Designing a minibinder against an Actinomycetota nitroreductase

The binder covers a largely hydrophobic surface on a nitroreductase from Actinomycetota. Helices rich in aromatic side chains form much of it, with neighboring strands and loops completing the site and lysine, arginine and histidine adding polar groups.

Target sequence: MGSSKHPNATPETPMLIPGKVEDFLNKYFAPFANASAKKMPFFSVVKHVGRTSGKAYETPVSSFQKGNVLAIGLVHGKTNWAKNVLAAGEADVKLPKGKVVHITNPRIVPVRSNAPELPRQAQAMLKRSAVFAADIV

Starting binder, with 73 residues and three helices: MSKLEREVNKFLEEVLVKNLRKEYKKKGLDPNDEKAIKKDAKKILKELQKLFKEEGLEDYYAHIFIDWFLYNQ

This is the structural model for those sequences.
Amino acid sequence: MGSSKHPNATPETPMLIPGKVEDFLNKYFAPFANASAKKMPFFSVVKHVGRTSGKAYETPVSSFQKGNVLAIGLVHGKTNWAKNVLAAGEADVKLPKGKVVHITNPRIVPVRSNAPELPRQAQAMLKRSAVFAADIV
Amino acid sequence: MSKLEREVNKFLEEVLVKNLRKEYKKKGLDPNDEKAIKKDAKKILKELQKLFKEEGLEDYYAHIFIDWFLYNQ
């Protein structure tokens, strides 16, 4: 589903990445070998089901936790994994150390919202992007 | 610098070293000149960090890189 265009940005979930930053990353890091992705020990994995296809997918993300609230920045807007979890109302998430948690009540926290219940990292991200939030049960 | 930021930087340096070795070979330079290649990699990382700071994004450094990387798979 990836594209050089970013169709997932909306006024409520704008793109965070400035063009200058994306151009720099594309210039120096775009020819990543697939093996390099396997060496990233610091991401979570959202397990989600396609809204139309019914197929299971796994999407790596960076997540933060405060209490029972899990938060993920929407740097590229409301992507397919986020749309899928919103439609399903629930999902499993594999945390970086391998623990699998179940989340419910998925929601989009709009850019510039005051959301003290979120992790500090997610609150900082709200200055420039929306955040996906959910409750760990 | 947070633990996650240190891990991301270590990963980025490794990727840059691999990419620069390929560029050295392509340009007829010594792809085994590890000192020169590591120096170039660290320079590129400093430029990236400076760009993040200029854009007001230093607090999002690791998260933006991870999301960009995964989005472009």
């Amino acid at each position: 589903m990836g594209s050089s265009k970013h169709p997932n940005a909306t006024p409520e979930t704008p793109m965070l990445i400035p063009g200058k930053v994306e151009d720099f990353l594309n210039k120096y890091f775009a020819p990543f070998a697939n093996a390099s992705a396997k060496k990233m020990p610091f991401f979570s994995v959202v397990k989600h089901v396609g809204r139309t296809s019914g197929k299971a997918y796994e999407t790596p993300v960076s997540s933060f936790q405060k209490g029972n609230v899990l938060a993920i920045g929407l740097v590229h807007g409301k992507t397919n994994w986020a749309k899928n979890v919103l439609a399903a109302g629930e999902a499993d998430v594999k945390l970086p150390k391998g623990k699998v948690v179940h989340i419910t009540n998925p929601r989009i926290v709009p850019v510039r919202s005051n959301a003290p219940e979120l992790p500090r990292q997610a609150q900082a991200m709200l200055k420039r992007s929306a955040v996906f939030a959910a409750d760990i049960v | 610098m947070s633990k996650l930021e240190r891990e991301v930087n270590k990963f980025l340096e490794e990727v840059l070293v691999k990419n620069l070795r390929k560029e050295y070979k392509k340009k007829g330079l010594d792809p085994n000149d590890e000192k020169a290649i590591k120096k170039d990699a660290k320079k590129i990382l400093k430029e990236l960090q400076k760009l993040f700071k200029e854009e007001g994004l230093e607090d999002y450094y690791a998260h933006i890189f991870i999301d960009w990387f995964l989005y472009n798979q």

All structures and outcomes here are computed predictions, and none comes from a binding experiment. Each variant is made from the best design so far, called the parent, and its replacements are carried forward only if it ranks higher.

What does L4Y, near the start of binder helix 1, do?

Prediction: The variant ranks higher and becomes the parent. Leu4 rests against target Phe42. Tyrosine keeps that contact, reaches target Phe64 and hydrogen bonds to target Ser62. A ring tipped with a hydroxyl plausibly suits a patch where aromatic side chains sit beside a small polar one.

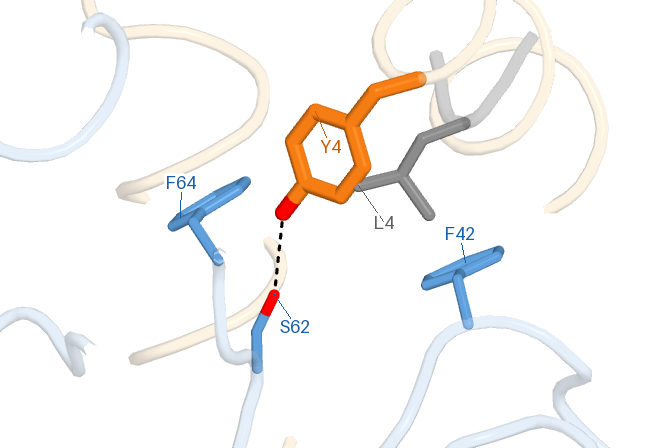
L4Y beside target Phe42, Ser62 and Phe64, with the old side chain gray, the new one orange and target residues blue. In every panel, a dashed line is a polar contact in that particular model; the description keeps to bonds found in a majority of the models.

How does N19A+I44Q+D67S, with one replacement in each helix, compare?

Prediction: It comes out behind. Ala19 touches target Tyr28 and Phe32 but cannot make asparagine's hydrogen bond to the Tyr28 backbone. Gln44 bonds to Tyr28 while giving up isoleucine's contact with target Phe24, and Ser67 stays by target Val75 and His76. The losses at binder positions 19 and 44 could both contribute.

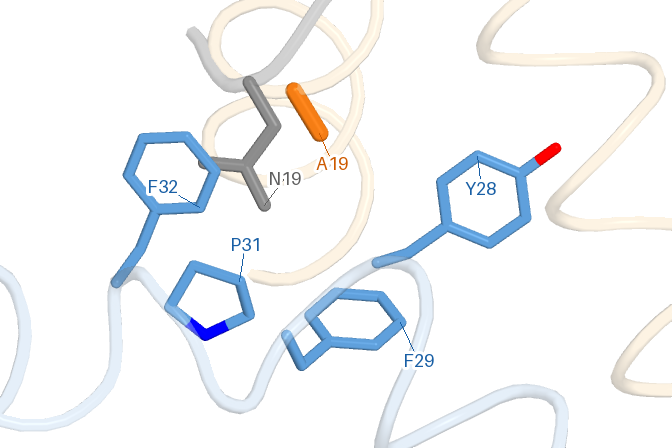
N19A beside target Tyr28, Phe29, Pro31 and Phe32.

What follows from Y4H+V15Y, both in helix 1?

Prediction: The pair is predicted to weaken binding. His4 keeps target Phe42 but loses Phe64 and the bond to Ser62. Tyr15 meets the same target residues as valine, Phe29 and Phe32, so its extra bulk finds no new partner. The cost cannot be assigned to either replacement alone.

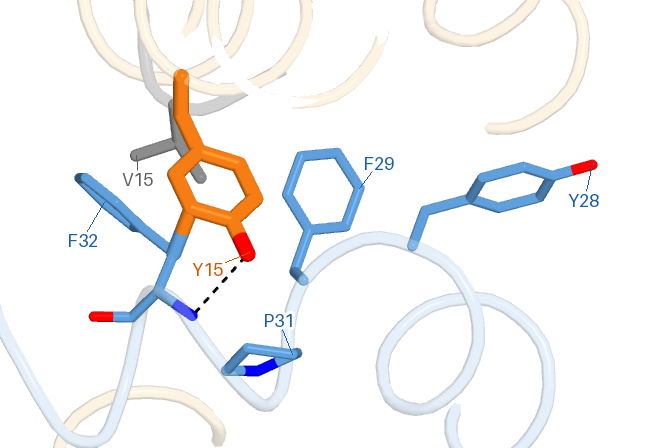
V15Y among target Tyr28, Phe29, Pro31 and Phe32.

What happens when N19Q lengthens a helix 1 amide by one carbon?

Prediction: The design ranks lower. Asn19 hydrogen bonds to the backbone of target Tyr28, whereas Gln19 lies against target Pro31 without that bond. Since the amide group is the same, the likely issue is reach: the shorter side chain places it where the target backbone can use it.

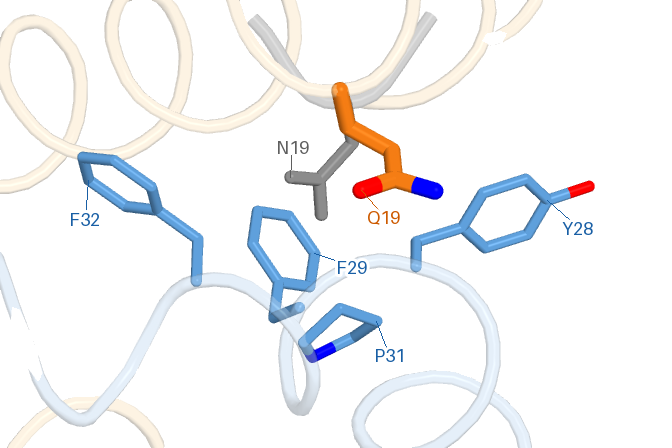
N19Q near target Tyr28, Phe29, Pro31 and Phe32.

How does F69Y, which adds a hydroxyl in helix 3, fare?

Prediction: It ranks about level, and the parent stays. Phe69 contacts target Ala33, Ala37, Met40 and Phe43. Tyr69 exchanges that packing for a hydrogen bond to the backbone of target Phe32, and the polar gain may roughly offset the nonpolar loss.

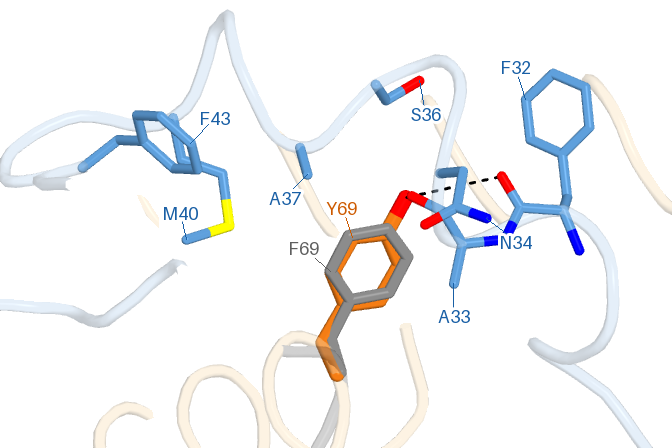
F69Y with target Phe32, Ala33, Ala37, Met40 and Phe43.

What is the effect of Y4N+F65M, in helices 1 and 3?

Prediction: Modelled binding is about unchanged, and neither replacement is kept. Asn4 retains only target Phe42, while Met65 keeps target Leu25 and loses Phe29. These thinner contacts do not explain the tie, which cautions against treating the Tyr4 interactions as indispensable.

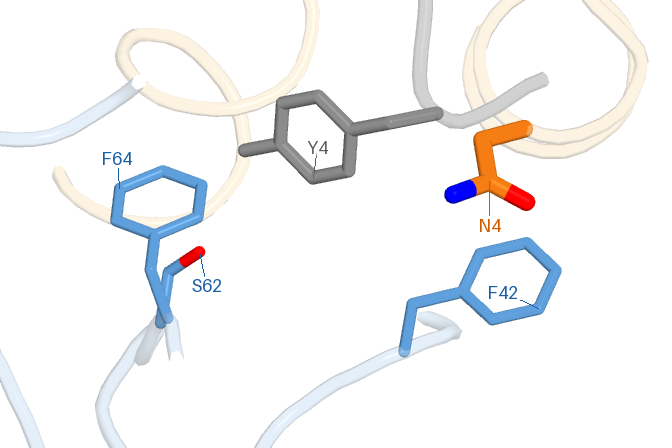
Y4N beside target Phe42, Ser62 and Phe64.

Where does L57F+F69R, altering helix 3 and the loop before it, rank?

Prediction: It ranks below the parent. Phe57 keeps leucine's contacts with target Pro18 and Arg128 and adds target Leu16. Arg69 leaves target Ala33, Ala37, Met40 and Phe43 for Asn34. A charged group seems poorly matched to that nonpolar patch, although Phe57 may share the cost.

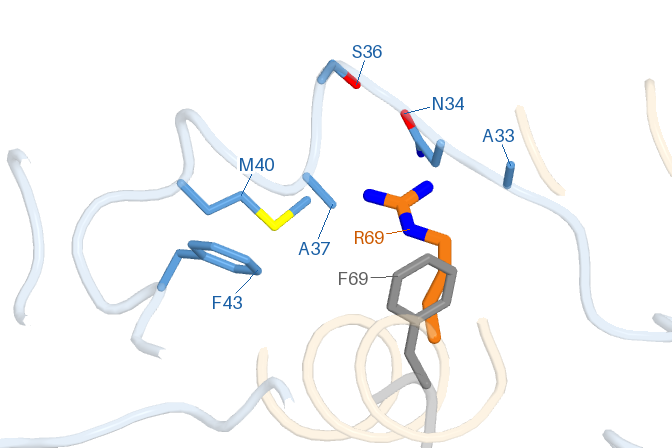
F69R with target Ala33, Asn34, Ala37, Met40 and Phe43.

What if L57W+L70M exchanges leucines in that same loop and helix?

Prediction: Binding is expected to weaken. Trp57 reaches only target Pro18 and Arg128, as leucine does. Met70 keeps target Pro60 and gains Met40 but loses Phe43 and Val61. Branched leucine may fit this strand surface better, though the tryptophan's effect cannot be separated out.

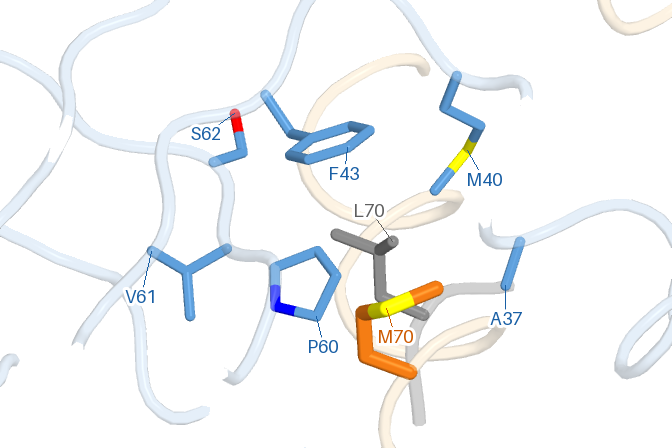
L70M near target Met40, Phe43, Pro60 and Val61.

How does I66M+Y71R, both in helix 3, change the ranking?

Prediction: The variant comes out ahead, and both replacements join Tyr4 in the parent. Ile66 lies against target Met40, Phe42 and Phe43, while Met66 only grazes Met40 and Ser62. Arg71 keeps tyrosine's contact with target His76 but loses Thr79. These local contacts do not account for the gain. Elsewhere, binder Tyr4 settles against target Ser62 and binder Phe11 against target Ala37, so a shift in overall fit may contribute.

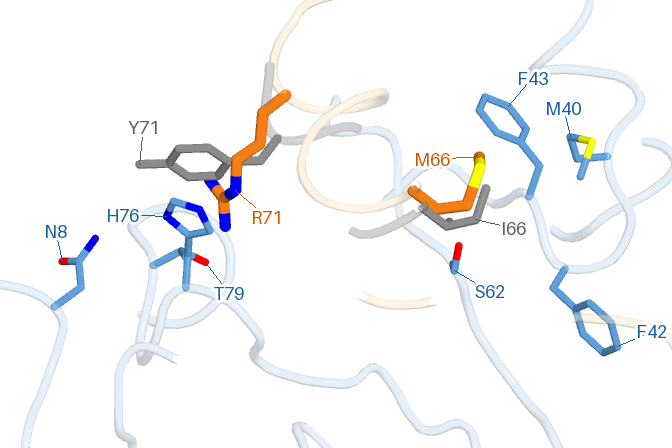
I66M+Y71R with target Met40, Phe42, Phe43, Ser62, His76 and Thr79.

What comes of N19H+F69L+Q73Y, spanning helix 1, helix 3 and the C terminus?

Prediction: It falls far behind. His19 touches target Tyr28 and Phe32 but lacks asparagine's hydrogen bonds to the target backbone. Leu69 stays by target Ala37, trading Phe32 for Ala33 and Met40. Tyr73 reaches target Ala37, Lys38, Phe43 and Pro60, where glutamine makes little contact. The added packing apparently cannot make up for the losses, which include the bond from binder Tyr4 to target Ser62.

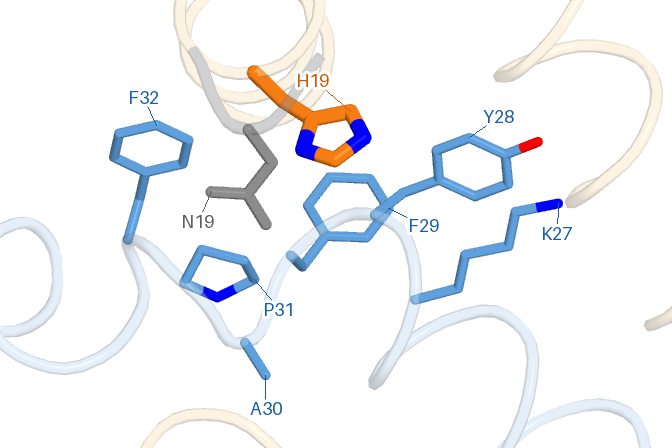
N19H beside the target stretch from Lys27 to Phe32.

What does L12A+K18R+H63F, in helices 1 and 3, do?

Prediction: It is predicted to strengthen binding, and all three replacements enter the parent. Ala12 still touches target Phe29, as leucine does. Lys18 has no steady partner, whereas Arg18 hydrogen bonds to target Ser36, despite the nearby positive charge of target Lys39. Position 63 moves from target Phe64 and Met125 to Gln121, Ala124 and Met125, a helical surface that may suit the less polar ring. The new bond and the new packing are both plausible contributors, but neither is tested alone.

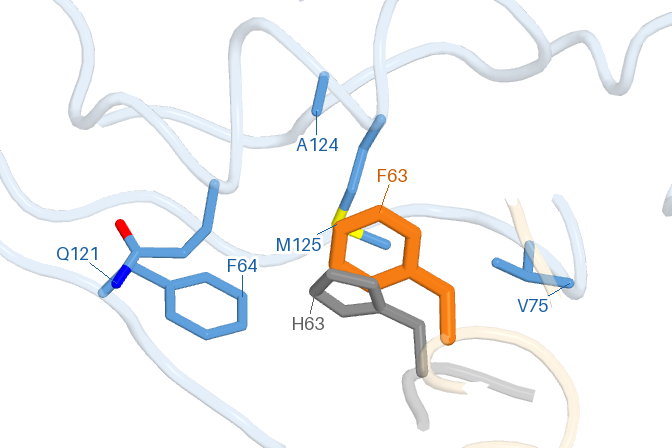
H63F among target Phe64, Gln121, Ala124 and Met125.

How does F11L+F69Y+R71K, again in helices 1 and 3, compare?

Prediction: It ranks far lower. Phe11 spans target Ser36, Lys39, Met40 and Pro41, but Leu11 reaches only Met40. Tyr69 keeps target Ala37 and loses Ser36 and Met40, while Lys71 stays on target His76. Binder Arg18 also loses its bond to Ser36. F69Y alone is neutral in an earlier parent, so the smaller side chain at position 11, or the combination, is a reasonable suspect.

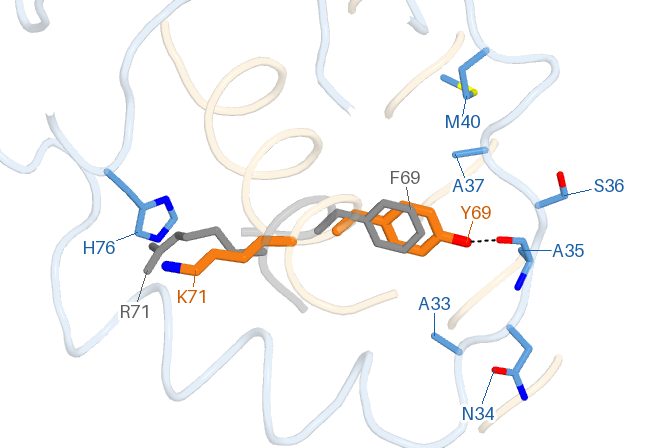
F69Y+R71K with target Ser36, Ala37, Met40 and His76.

What happens with Y4E+L57M, in helix 1 and the loop after helix 2?

Prediction: Computed binding weakens sharply. Glu4 loses target Gln121 and sets a negative charge against target Phe42 and Phe64, probably an unfavorable setting for a carboxylate. Met57 keeps target Pro18 but loses His6 and Arg128. Nearby, binder Glu55 loses its polar links to target Lys5 and His6, so the damage may arise at both sites.

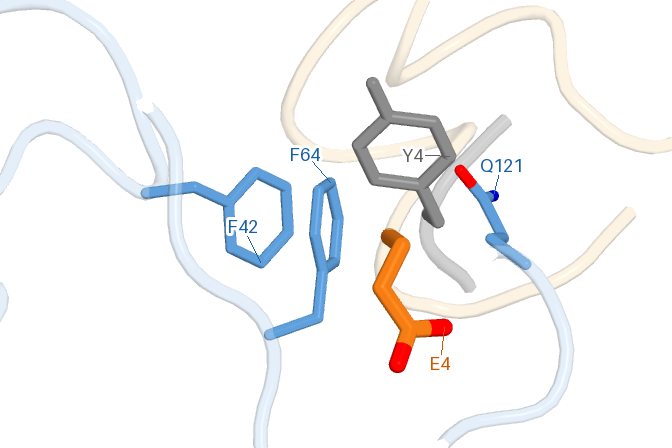
Y4E beside target Phe42, Phe64 and Gln121.

Where does F11V+E55S, with smaller side chains in helices 1 and 2, land?

Prediction: It comes out behind the parent. Val11, like Leu11, retains only target Met40. Glu55 forms a salt bridge with target Lys5 and hydrogen bonds with His6, whereas the short, neutral Ser55 merely brushes target Pro18 and Val21. Lost ring coverage and lost charge pairing could each matter.

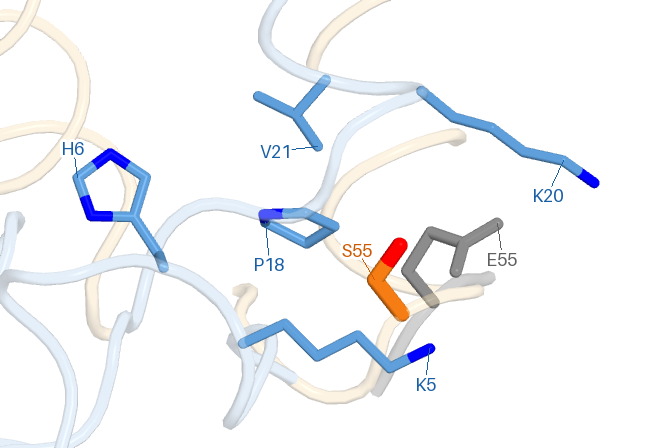
E55S near target Lys5, His6, Pro18, Lys20 and Val21.

What is the effect of L16M+N19S, a turn apart in helix 1?

Prediction: The variant ranks lower. Met16 preserves leucine's contacts with target Tyr28 and Phe29. Ser19 loses the bond to the Tyr28 backbone and makes only glancing contact with the target. Serine may be too short, in keeping with the other results at position 19, although Met16 is not cleared.

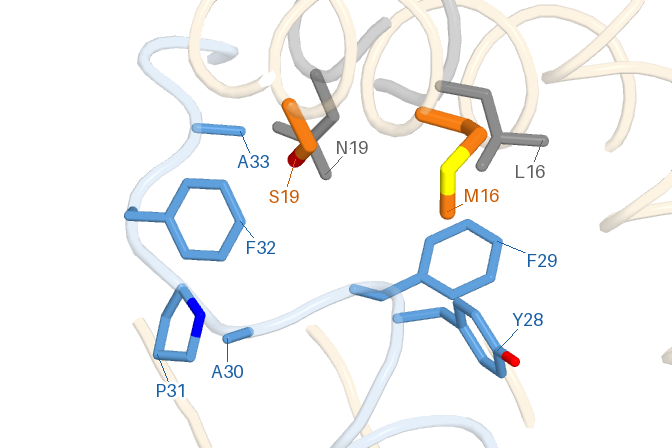
L16M+N19S beside the target stretch from Tyr28 to Ala33.

How does L57H+D59Y, within the loop between helices 2 and 3, fare?

Prediction: It ranks far below the parent. His57 hydrogen bonds to target His6 and touches Met15 and Pro18, but gives up leucine's contact with target Arg128. Asp59 forms a salt bridge with that arginine, while Tyr59 finds no lasting partner. Binder Tyr60 also loses its bond to the backbone of target Met125. A looser hold around Arg128 is a likely explanation.

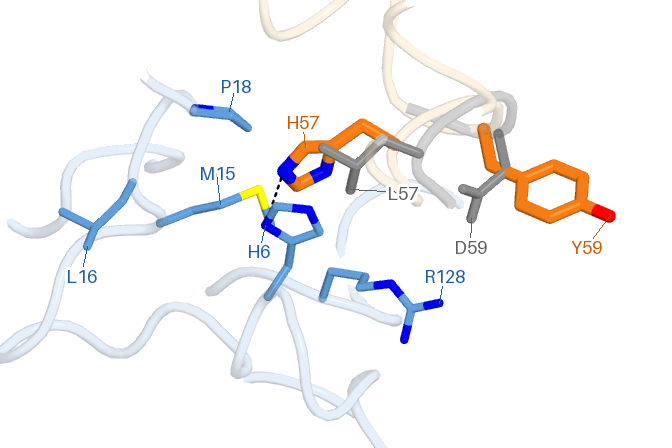
L57H+D59Y with target His6, Met15, Pro18 and Arg128.

What does F69L, in helix 3, do on its own?

Prediction: It is predicted to weaken binding. Phe69 lies against target Ser36, Ala37 and Met40, and Leu69 against Phe32 and Ala37. Binder Phe11 also slips off target Lys39 and Pro41. Hydrophobicity alone seems insufficient here. Given the earlier tie with tyrosine, the size and shape of a ring may be what counts.

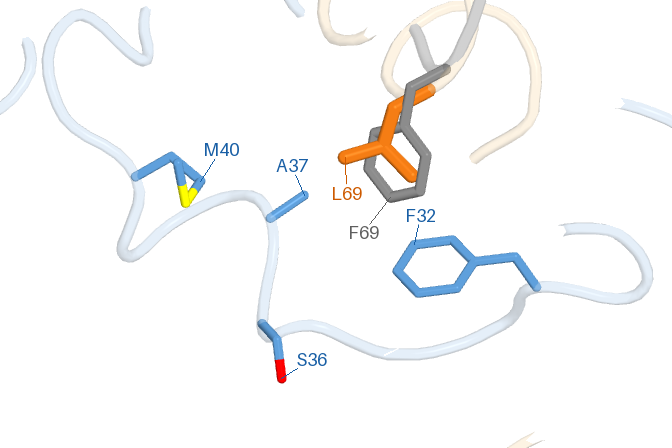
F69L among target Phe32, Ser36, Ala37 and Met40.

What follows from Y4S+Y60D, in helix 1 and the loop before helix 3?

Prediction: The pair comes out far behind. Ser4 keeps target Phe42 and bonds to Gln121 but loses Phe64. Tyr60 contacts target Met15, Met125 and Arg128 and hydrogen bonds to Ser129 and the Met125 backbone. Asp60 still touches Met125 and gains a salt bridge with Arg128, but loses Met15 and those hydrogen bonds. The new polar links apparently do not repay the removal of both rings.

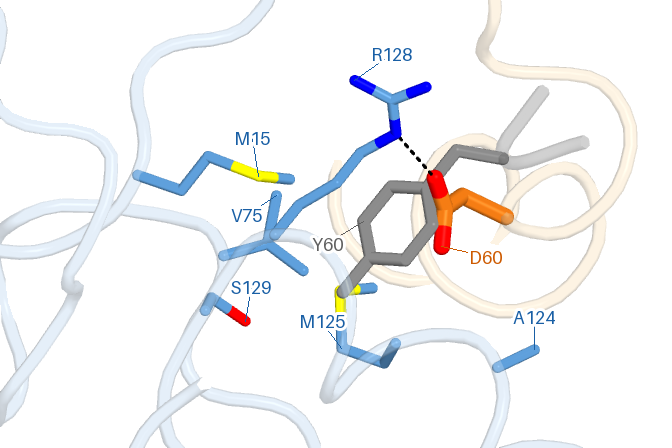
Y60D near target Met15, Met125, Arg128 and Ser129.

The best design carries L4Y+L12A+K18R+H63F+I66M+Y71R. It ranks far higher than the starting binder, and its interface is predicted with confidence.

Final sequence: MSKYEREVNKFAEEVLVRNLRKEYKKKGLDPNDEKAIKKDAKKILKELQKLFKEEGLEDYYAFIFMDWFLRNQ

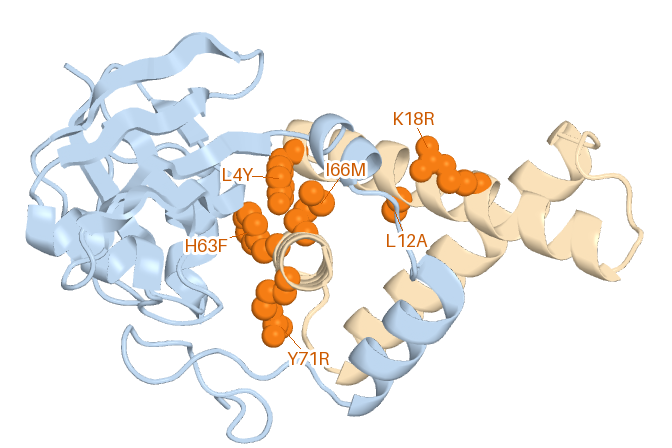
The whole final complex, with the target pale blue, the binder pale orange and side chains that differ from the start as orange spheres.

The predictions favor a broad hydrophobic face with well-placed polar groups. Binder Leu16, Ile44, Leu48, Leu51, Phe65 and Trp68 cover the target helix bearing Phe24, Leu25, Tyr28 and Phe29, though none is tested alone. Single replacements support tyrosine over leucine at binder position 4, beside target Phe42 and Phe64, and an aromatic ring at position 69, beside target Ala37 and Met40. They also support asparagine at position 19, whose length appears to suit bonding to the target backbone.

Combined replacements give less certain support to binder Phe11 over target Met40 and Pro41, binder Phe63 against target Met125, and binder Leu70 by target Pro60 and Val61. They also favor keeping binder Glu55, Leu57, Asp59 and Tyr60, which pair acids with target Lys5 and Arg128 and fill the surface around them. Binder Ala12, Arg18, Met66 and Arg71 belong to higher-ranking combinations, with their individual value unknown.

The predictions disfavor replacing binder Asn19 or putting leucine at position 69. They also disfavor combinations that shrink Phe11, exchange Leu57, remove Glu55 or Asp59, or put a charge in place of the rings at positions 4, 60 or 69.